# Designing a nanobody against an ABM domain-containing protein

The surface this nanobody covers on its target, an ABM domain-containing protein, has two parts: a helical stretch and a neighbouring strand. The binder's three variable loops (CDR1 to CDR3) and part of its framework meet the helices, while CDR3 also runs along the strand.

Target sequence: MIVRIAELEIDPDQIEAYGALLSEEIEASMRLEPGVIFLYALSVKGSRDKVRVIEGYADQAAYEAHLTTPHFLNYKTQTADMVRSLRLIETDPISLNAKNQI

Starting nanobody: QVQLVESGGGLVQPGGSLRLSCAASGFTLDPNSVNVMGWFRQAPGQGLEAVAAIVVSNGVAYYADSVKGRFTISRDNSKNTLYLQMNSLRAEDTAVYYCAAFKFRLDGSGIPEQYWGQGTLVTVSS

The two are predicted to dock like this:
Amino acid sequence: MIVRIAELEIDPDQIEAYGALLSEEIEASMRLEPGVIFLYALSVKGSRDKVRVIEGYADQAAYEAHLTTPHFLNYKTQTADMVRSLRLIETDPISLNAKNQI
Amino acid sequence: QVQLVESGGGLVQPGGSLRLSCAASGFTLDPNSVNVMGWFRQAPGQGLEAVAAIVVSNGVAYYADSVKGRFTISRDNSKNTLYLQMNSLRAEDTAVYYCAAFKFRLDGSGIPEQYWGQGTLVTVSS
Repeated sequence: MIVRIAELEIDPDQIEAYGALLSEEIEASMRLEPGVIFLYALSVKGSRDKVRVIEGYADQAAYEAHLTTPHFLNYKTQTADMVRSLRLIETDPISLNAKNQI
Repeated sequence: QVQLVESGGGLVQPGGSLRLSCAASGFTLDPNSVNVMGWFRQAPGQGLEAVAAIVVSNGVAYYADSVKGRFTISRDNSKNTLYLQMNSLRAEDTAVYYCAAFKFRLDGSGIPEQYWGQGTLVTVSS
């Protein structure tokens, strides 16, 4: 399993538009891609322009397939001028647990 | 410099076929990135939408639902050329088609590099 943390800084004037596009992409990814295991999108409390996405993929092939999907590419192209910075942090999972709520 | 040049557009009747080509020059594959190439389209008065894309290294491809079963994306690595075979064309496929290339970096920094062609017009009309 591949687990990454995306750290994004969003144009403050476009936060609502960005959030809507991100939510649509996440919902499509979870519905259409069995290889996308989880996507959690969060903003830092008090700093809505600082977004964190915790991403889980079954393997490298699943991650690469995700990058070709229309829902991901539409999101990337439509948000290109909204994202001021992006940093991807590769992780070694210590423990991955969630209850079956949302 | 990276250049993407589309060709193969034109006027075609519904049910017909076209093959689009995208010649890429100066686009070097980065072993520390996932290199993706794809086709997007923009119909008159509409937004840009992804049609199909392919992972350069292994050929894994994905298609928009509106074109599944009718379009096939492929790439000739030796010629650095991306193709879109379009069959069973419909009036709603009328658009300017753009070739695009992306580098999604694995090293944890930076906005993904993206490169765009100038577009080639496809008109599907009786």

All structures and outcomes here are computed predictions, untested by experiment. Residues are numbered sequentially along each chain, without an antibody numbering scheme. Each round makes substitutions in the best binder so far, the current lead, and is judged against it.

Round 1. Problem: Does the variant with Asn32→Asp, Arg105→Pro and Ser109→Val gain or lose affinity? Solution: It loses predicted affinity, so the starting design stays. Position 32 has no stable target contact either way, position 105 still grazes target Leu88, and Val109 gives up serine's faint contact with target Leu86 and Arg87. These small changes hardly explain the loss.

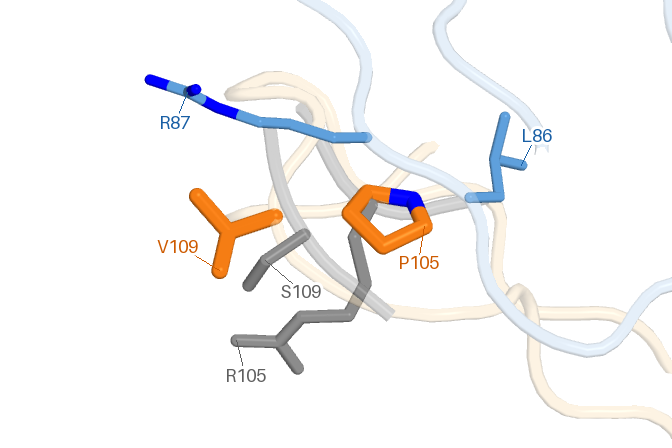
Ser109→Val and Arg105→Pro, with old side chains in gray, new ones in orange, and target Leu86 and Arg87 in blue. Dashes in these pictures mark polar contacts in a single prediction; the discussion ignores those that don't recur across predictions.

Round 2. Problem: Do Ile54→Gln, Leu106→Asp and Gly110→Val weaken or strengthen binding? Solution: They greatly weaken predicted binding and are dropped. Asp106 forms a salt bridge with target Arg4, and position 54 stays peripheral. Val110 rests against target Ser85 but lacks glycine's backbone hydrogen bond to Leu86, and the next two binder residues lose contacts too. Disturbed strand pairing may be responsible, though no substitution is isolated.

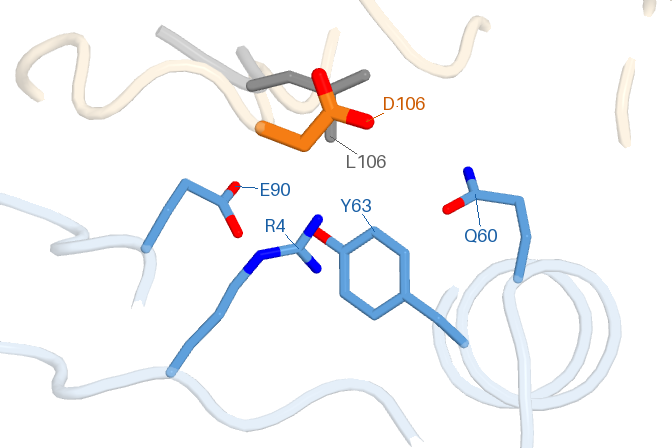
Leu106→Asp with target Arg4, Gln60, Tyr63 and Glu90.

Round 3. Problem: What happens to binding when the nanobody carries Ile111→Leu? Solution: Binding is predicted to improve, and this becomes the current lead. In CDR3, isoleucine touched target Val83 and Ser85; leucine keeps only Ser85, while binder Val55 gains contact with target Thr68. Leucine branches farther from the backbone and may let the loop settle more comfortably.

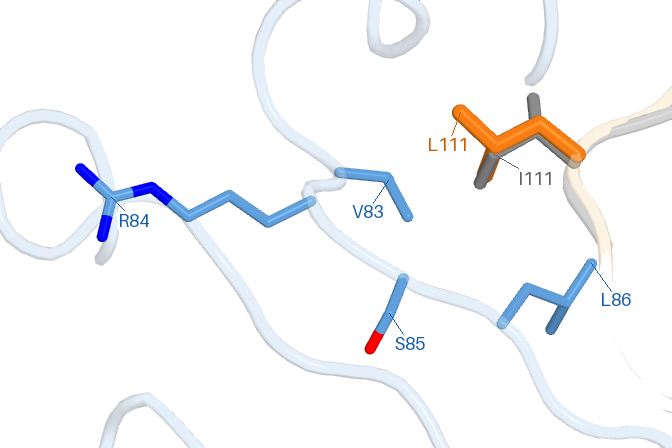
Ile111→Leu with target Val83, Arg84, Ser85 and Leu86.

Round 4. Problem: Is affinity gained or lost with Val34→Arg, Ala53→Leu and Gly110→Tyr? Solution: Predicted affinity falls sharply, and the lead stands. Val34 lay against target Glu64 and Leu67, Ala53 met Thr68, and Gly110 bonded to Leu86. All three replacements are larger and could crowd the interface, but the variant cannot be placed reliably, so its contacts are unknown.

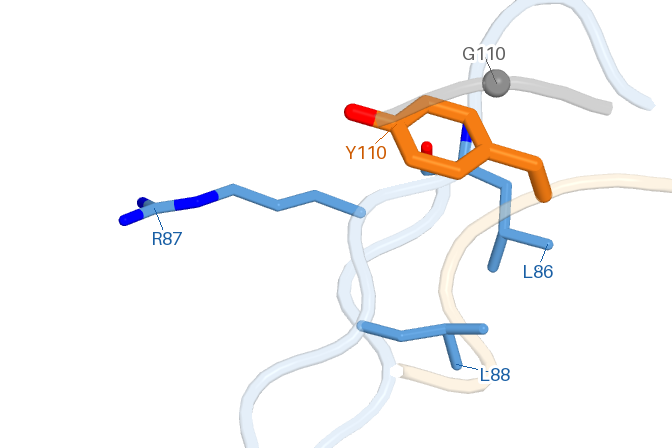
Gly110→Tyr, overlaid on the earlier design's pose, with target Leu86, Arg87 and Leu88.

Round 5. Problem: Does Gly110→Tyr alone weaken or strengthen binding? Solution: It weakens modelled binding, so glycine stays. Tyrosine preserves the backbone bond to target Leu86 and adds packing against Leu86 and Leu88, but binder Leu111 comes off target Ser85. Together with the earlier valine, this suggests that a bulky side chain here unsettles its neighbours.

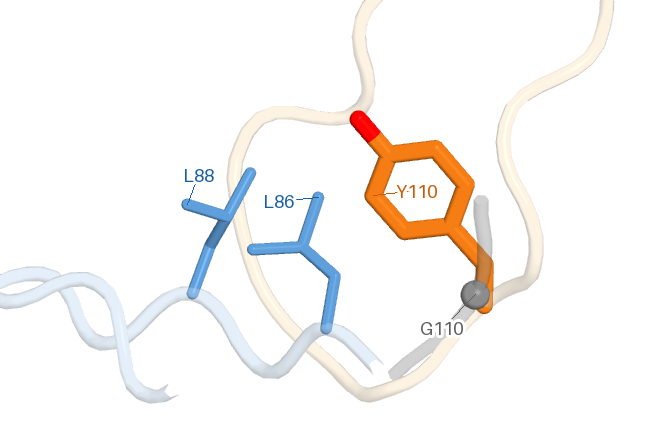
Gly110→Tyr with target Leu86 and Leu88.

Round 6. Problem: What happens to binding with Gln114→Pro? Solution: Computed binding deteriorates badly, and the lead is unchanged. Glutamine brushed target Thr77 and Ala80, whereas proline makes no lasting contact, although binder Phe104 and Leu111 gain some packing. Proline restricts the backbone and removes its amide hydrogen, which may distort this end of CDR3.

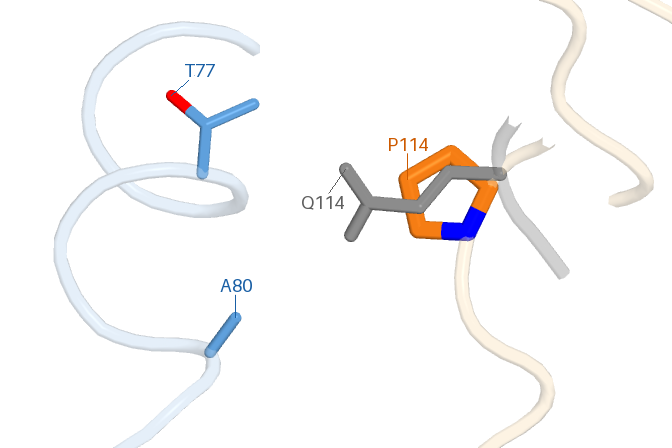
Gln114→Pro with target Thr77 and Ala80.

Round 7. Problem: Does the Asn32→Asp variant gain or lose affinity? Solution: It loses a great deal of predicted affinity and is set aside. Neither side chain holds a target contact from this CDR1 position, so contacts offer no explanation. The added negative charge might alter the loop's shape.

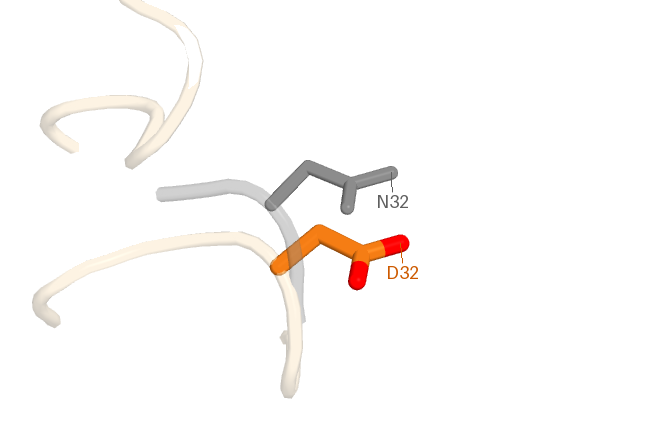
Asn32→Asp, with no target residue near enough to draw.

Round 8. Problem: Do Val34→Leu, Ala53→Tyr and Leu106→Phe weaken or strengthen binding? Solution: Predicted binding is much weaker, and none is kept. The binder shifts: Leu34 trades target Glu64 for Leu73, Tyr53 leaves target Thr68 for Leu73, Asn74 and Thr77, and position 106 swaps a backbone hydrogen bond to target Arg4 for packing against Leu67. Framework residues Phe40 and Ala50 lose contacts, suggesting that the combined bulk displaces the binder.

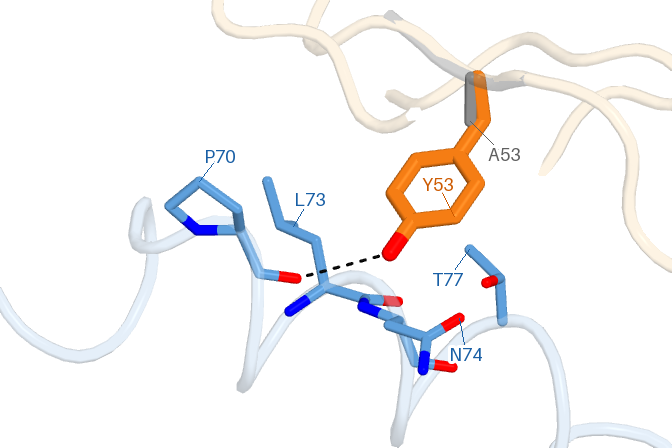
Ala53→Tyr, with the old binder overlaid on the new pose, beside target Pro70, Leu73, Asn74 and Thr77.

Round 9. Problem: What happens when the binder carries Phe104→Val? Solution: Binding is expected to deteriorate severely, so phenylalanine stays. Its ring spanned target Leu67, Phe72 and Leu73, while valine reaches only Leu67. The binder moves, gaining a salt bridge from its Asp65 to target Arg31 but losing framework contacts with target Leu73, Asn74 and Thr77. Valine seems too small to anchor CDR3 on this hydrophobic patch.

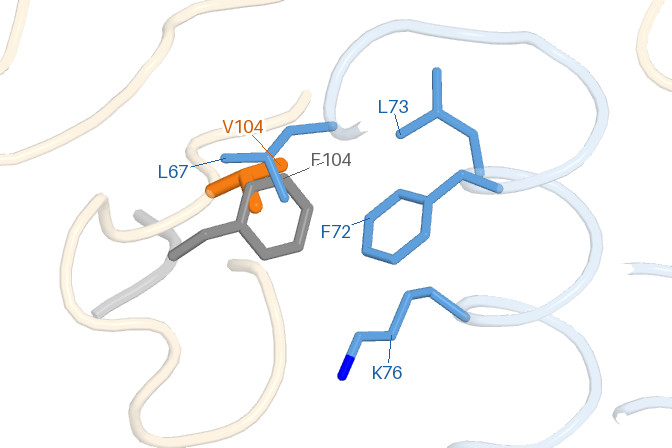
Phe104→Val with target Leu67, Phe72, Leu73 and Lys76.

Round 10. Problem: Does the Phe102→His variant gain or lose affinity? Solution: It suffers a large predicted loss and is dropped. Phenylalanine covered target Leu73 and Thr77; histidine retains only Leu73, and binder Phe40 also loses Thr77. A smaller, more polar ring probably suits this helix face poorly.

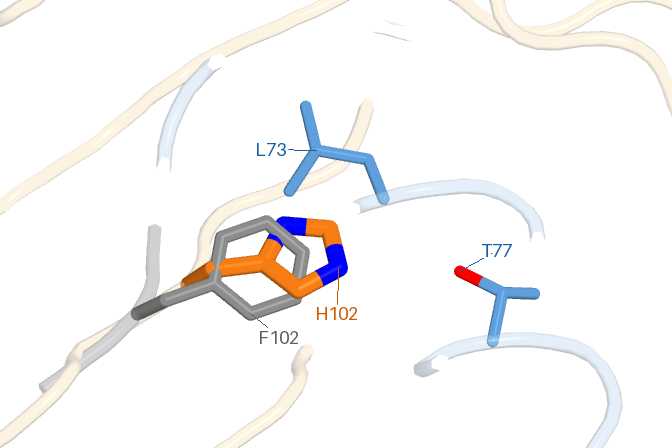
Phe102→His with target Leu73 and Thr77.

Round 11. Problem: Do Val55→Leu, Ser57→Leu and Gly108→Thr weaken or strengthen binding? Solution: Neither; predicted binding is about steady, and the lead remains. Leu55 keeps target Glu64 but loses Thr68, and position 57 still only skims Glu64. Hydrogen bonds disappear between position 108 and target Leu88, and between binder Asn58 and target Glu64. The contacts do not show why this costs so little.

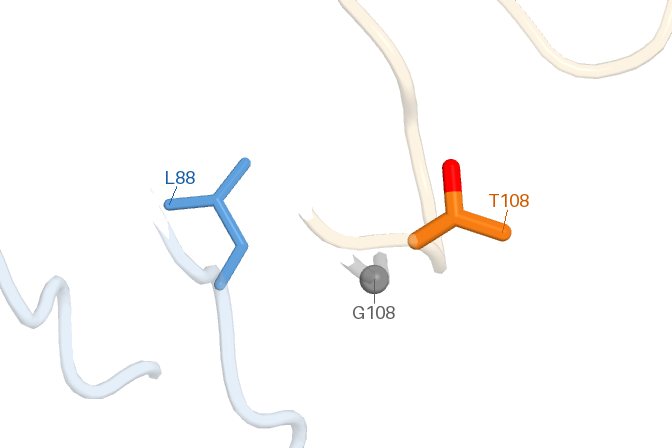
Gly108→Thr with target Leu88.

Round 12. Problem: What happens to binding with Asn35→Asp? Solution: Modelled binding deteriorates steeply, so asparagine stays. Neither residue makes a stable target contact, yet binder Leu106 loses its bond to target Arg4 and binder Asp107 leaves target Glu90, despite new packing elsewhere. A charge in CDR1 may act indirectly by repositioning CDR3.

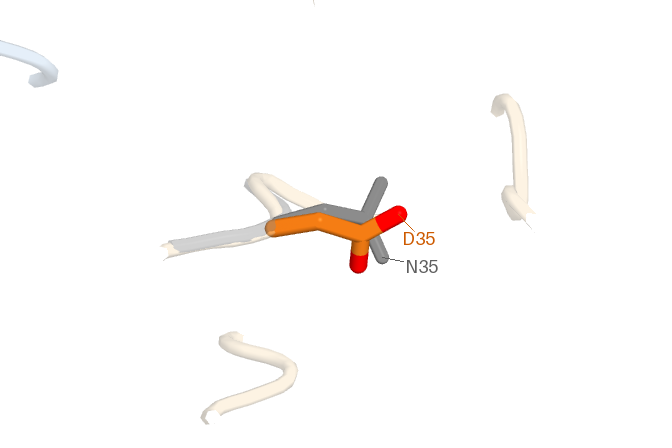
Asn35→Asp, with no target residue within drawing range.

Round 13. Problem: Is affinity gained or lost with Val60→Arg, Asp107→Glu and Gln114→Met? Solution: Predicted affinity rises, and all three join the current lead. Met114 settles against target Lys76 and Ala80, where glutamine made only glancing contact with the helix. Arg60 gives up valine's contact with target Ala65, and Glu107, like aspartate, sits against the similarly charged target Glu90. Methionine's flexible, nonpolar chain is a plausible contributor, but the credit cannot be separated.

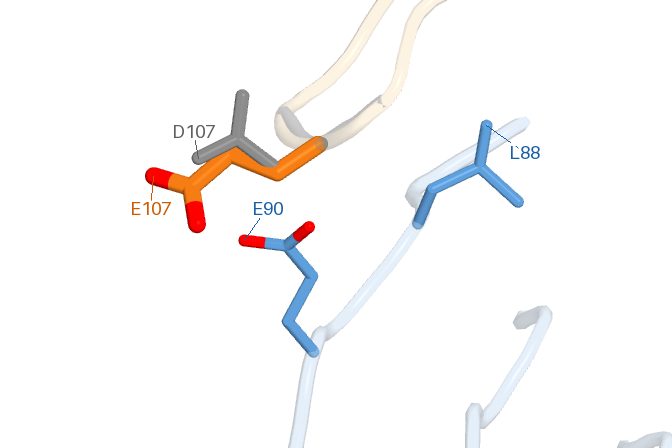
Asp107→Glu with target Leu88 and Glu90.

Round 14. Problem: Do Ala53→Leu, Ile54→Thr and Phe104→Leu weaken or strengthen binding? Solution: They weaken computed binding drastically and are discarded. Leu53 moves from target Thr68 to Pro70 and Leu73, Thr54 loses a marginal contact with Thr68, and Leu104 keeps target Leu67 and Leu73 but misses Phe72. Extra bulk at 53 and the missing ring at 104 could both matter.

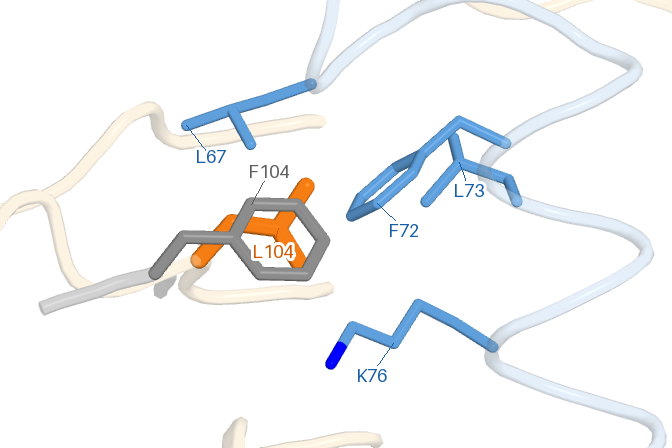
Phe104→Leu with target Leu67, Phe72, Leu73 and Lys76.

Round 15. Problem: What happens when the binder carries Ser109→Pro? Solution: Binding is predicted to stay roughly level, and the lead keeps serine. Both residues only graze target Leu86 and Arg87. The CDR3 backbone here can apparently accommodate proline's ring.

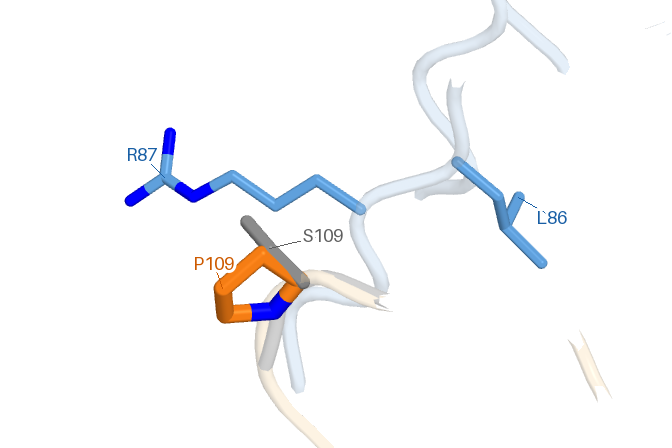
Ser109→Pro with target Leu86 and Arg87.

Round 16. Problem: Does the variant with Ile54→Arg, Glu107→Lys and Gly108→Leu gain or lose affinity? Solution: It loses predicted affinity, and the lead holds. Lys107 still touches target Glu90 and removes the like-charge pairing, while Arg54 stays marginal. Leu108, however, loses the backbone bond to target Leu88. That bond also vanished in round 11 with little net cost, so it is an incomplete explanation.

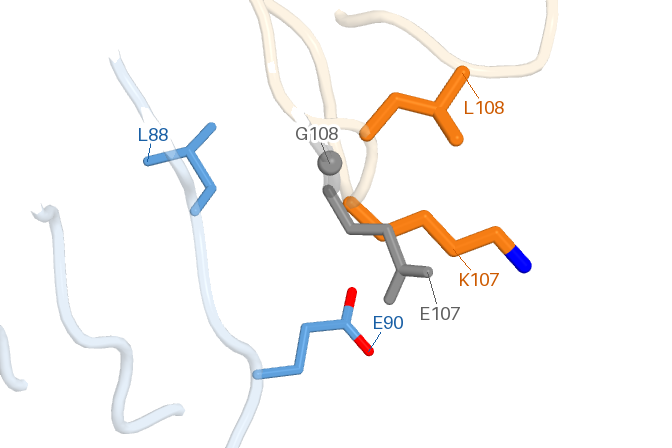
Glu107→Lys and Gly108→Leu with target Leu88 and Glu90.

Round 17. Problem: Does Ala53→Trp weaken or strengthen binding? Solution: It weakens predicted binding, so alanine stays. Alanine touched only target Thr68; tryptophan also hydrogen-bonds to that residue's backbone and reaches Pro70 and Leu73. Meanwhile binder Val36, Ala50 and Tyr62 lose packing against target Thr68, Pro70 and Ala65, respectively. The large CDR2 ring appears to make its contacts at its neighbours' expense.

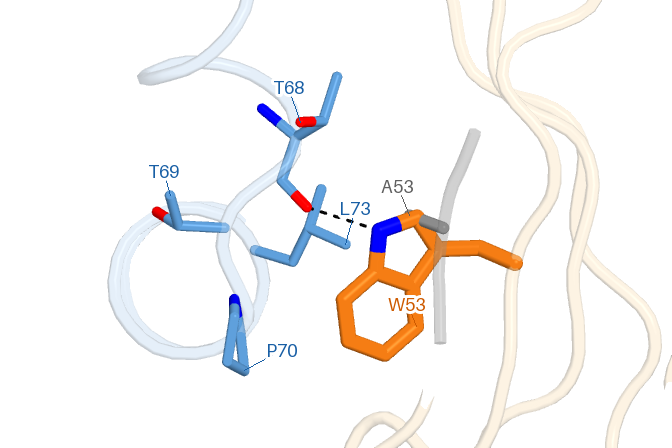
Ala53→Trp with target Thr68, Thr69, Pro70 and Leu73.

Round 18. Problem: What happens to binding with Glu107→Asp, Ser109→Asp and Met114→Pro? Solution: Binding is expected to deteriorate, and none is adopted. Asp109 gains a salt bridge to target Arg87, but Asp107 loses packing against target Glu90 while staying near its charge, and Pro114 gives up target Lys76 and Ala80. Round 6 makes proline a likely contributor.

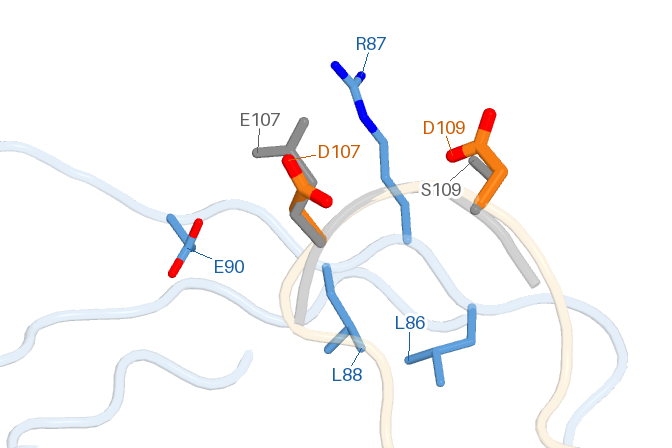
Glu107→Asp and Ser109→Asp with target Leu86, Arg87, Leu88 and Glu90.

The best design overall comes from round 13 and carries Val60→Arg, Asp107→Glu, Ile111→Leu and Gln114→Met. It is predicted to bind far better than the starting nanobody, with a confidently modelled interface.

Final sequence: QVQLVESGGGLVQPGGSLRLSCAASGFTLDPNSVNVMGWFRQAPGQGLEAVAAIVVSNGRAYYADSVKGRFTISRDNSKNTLYLQMNSLRAEDTAVYYCAAFKFRLEGSGLPEMYWGQGTLVTVSS

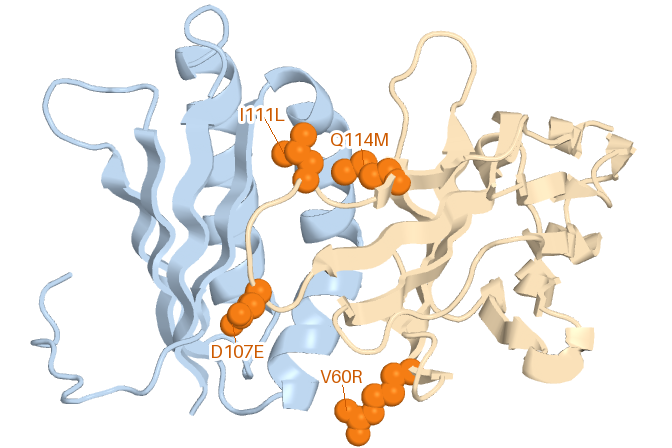
The final complex, with the target in pale blue, the binder in pale orange, and side chains that differ from the start as orange spheres.

What does this target want from a binder? On its helices, the predictions favor large nonpolar rings: binder Phe104 over target Leu67, Phe72 and Leu73, and binder Phe102, Phe40 and Trp116 around target Leu73 and Thr77. Beside them they favor a small residue at binder position 53, since every variant with something larger than alanine fares worse.

Along the strand, they favor leucine at binder position 111 and glycine at 110, whose backbone pairs with target Leu86. Gly108 pairs with target Leu88, though the case for needing it is weaker. Met114 adds helix packing, but is supported only together with Arg60 and Glu107.

The predictions argue against proline at binder position 114, aspartate at 32 or 35, and smaller or more polar replacements for the phenylalanines at 102 and 104. Above all, they favor preserving the fit across helices and strand over adding a salt bridge or bulky side chain that costs existing contacts.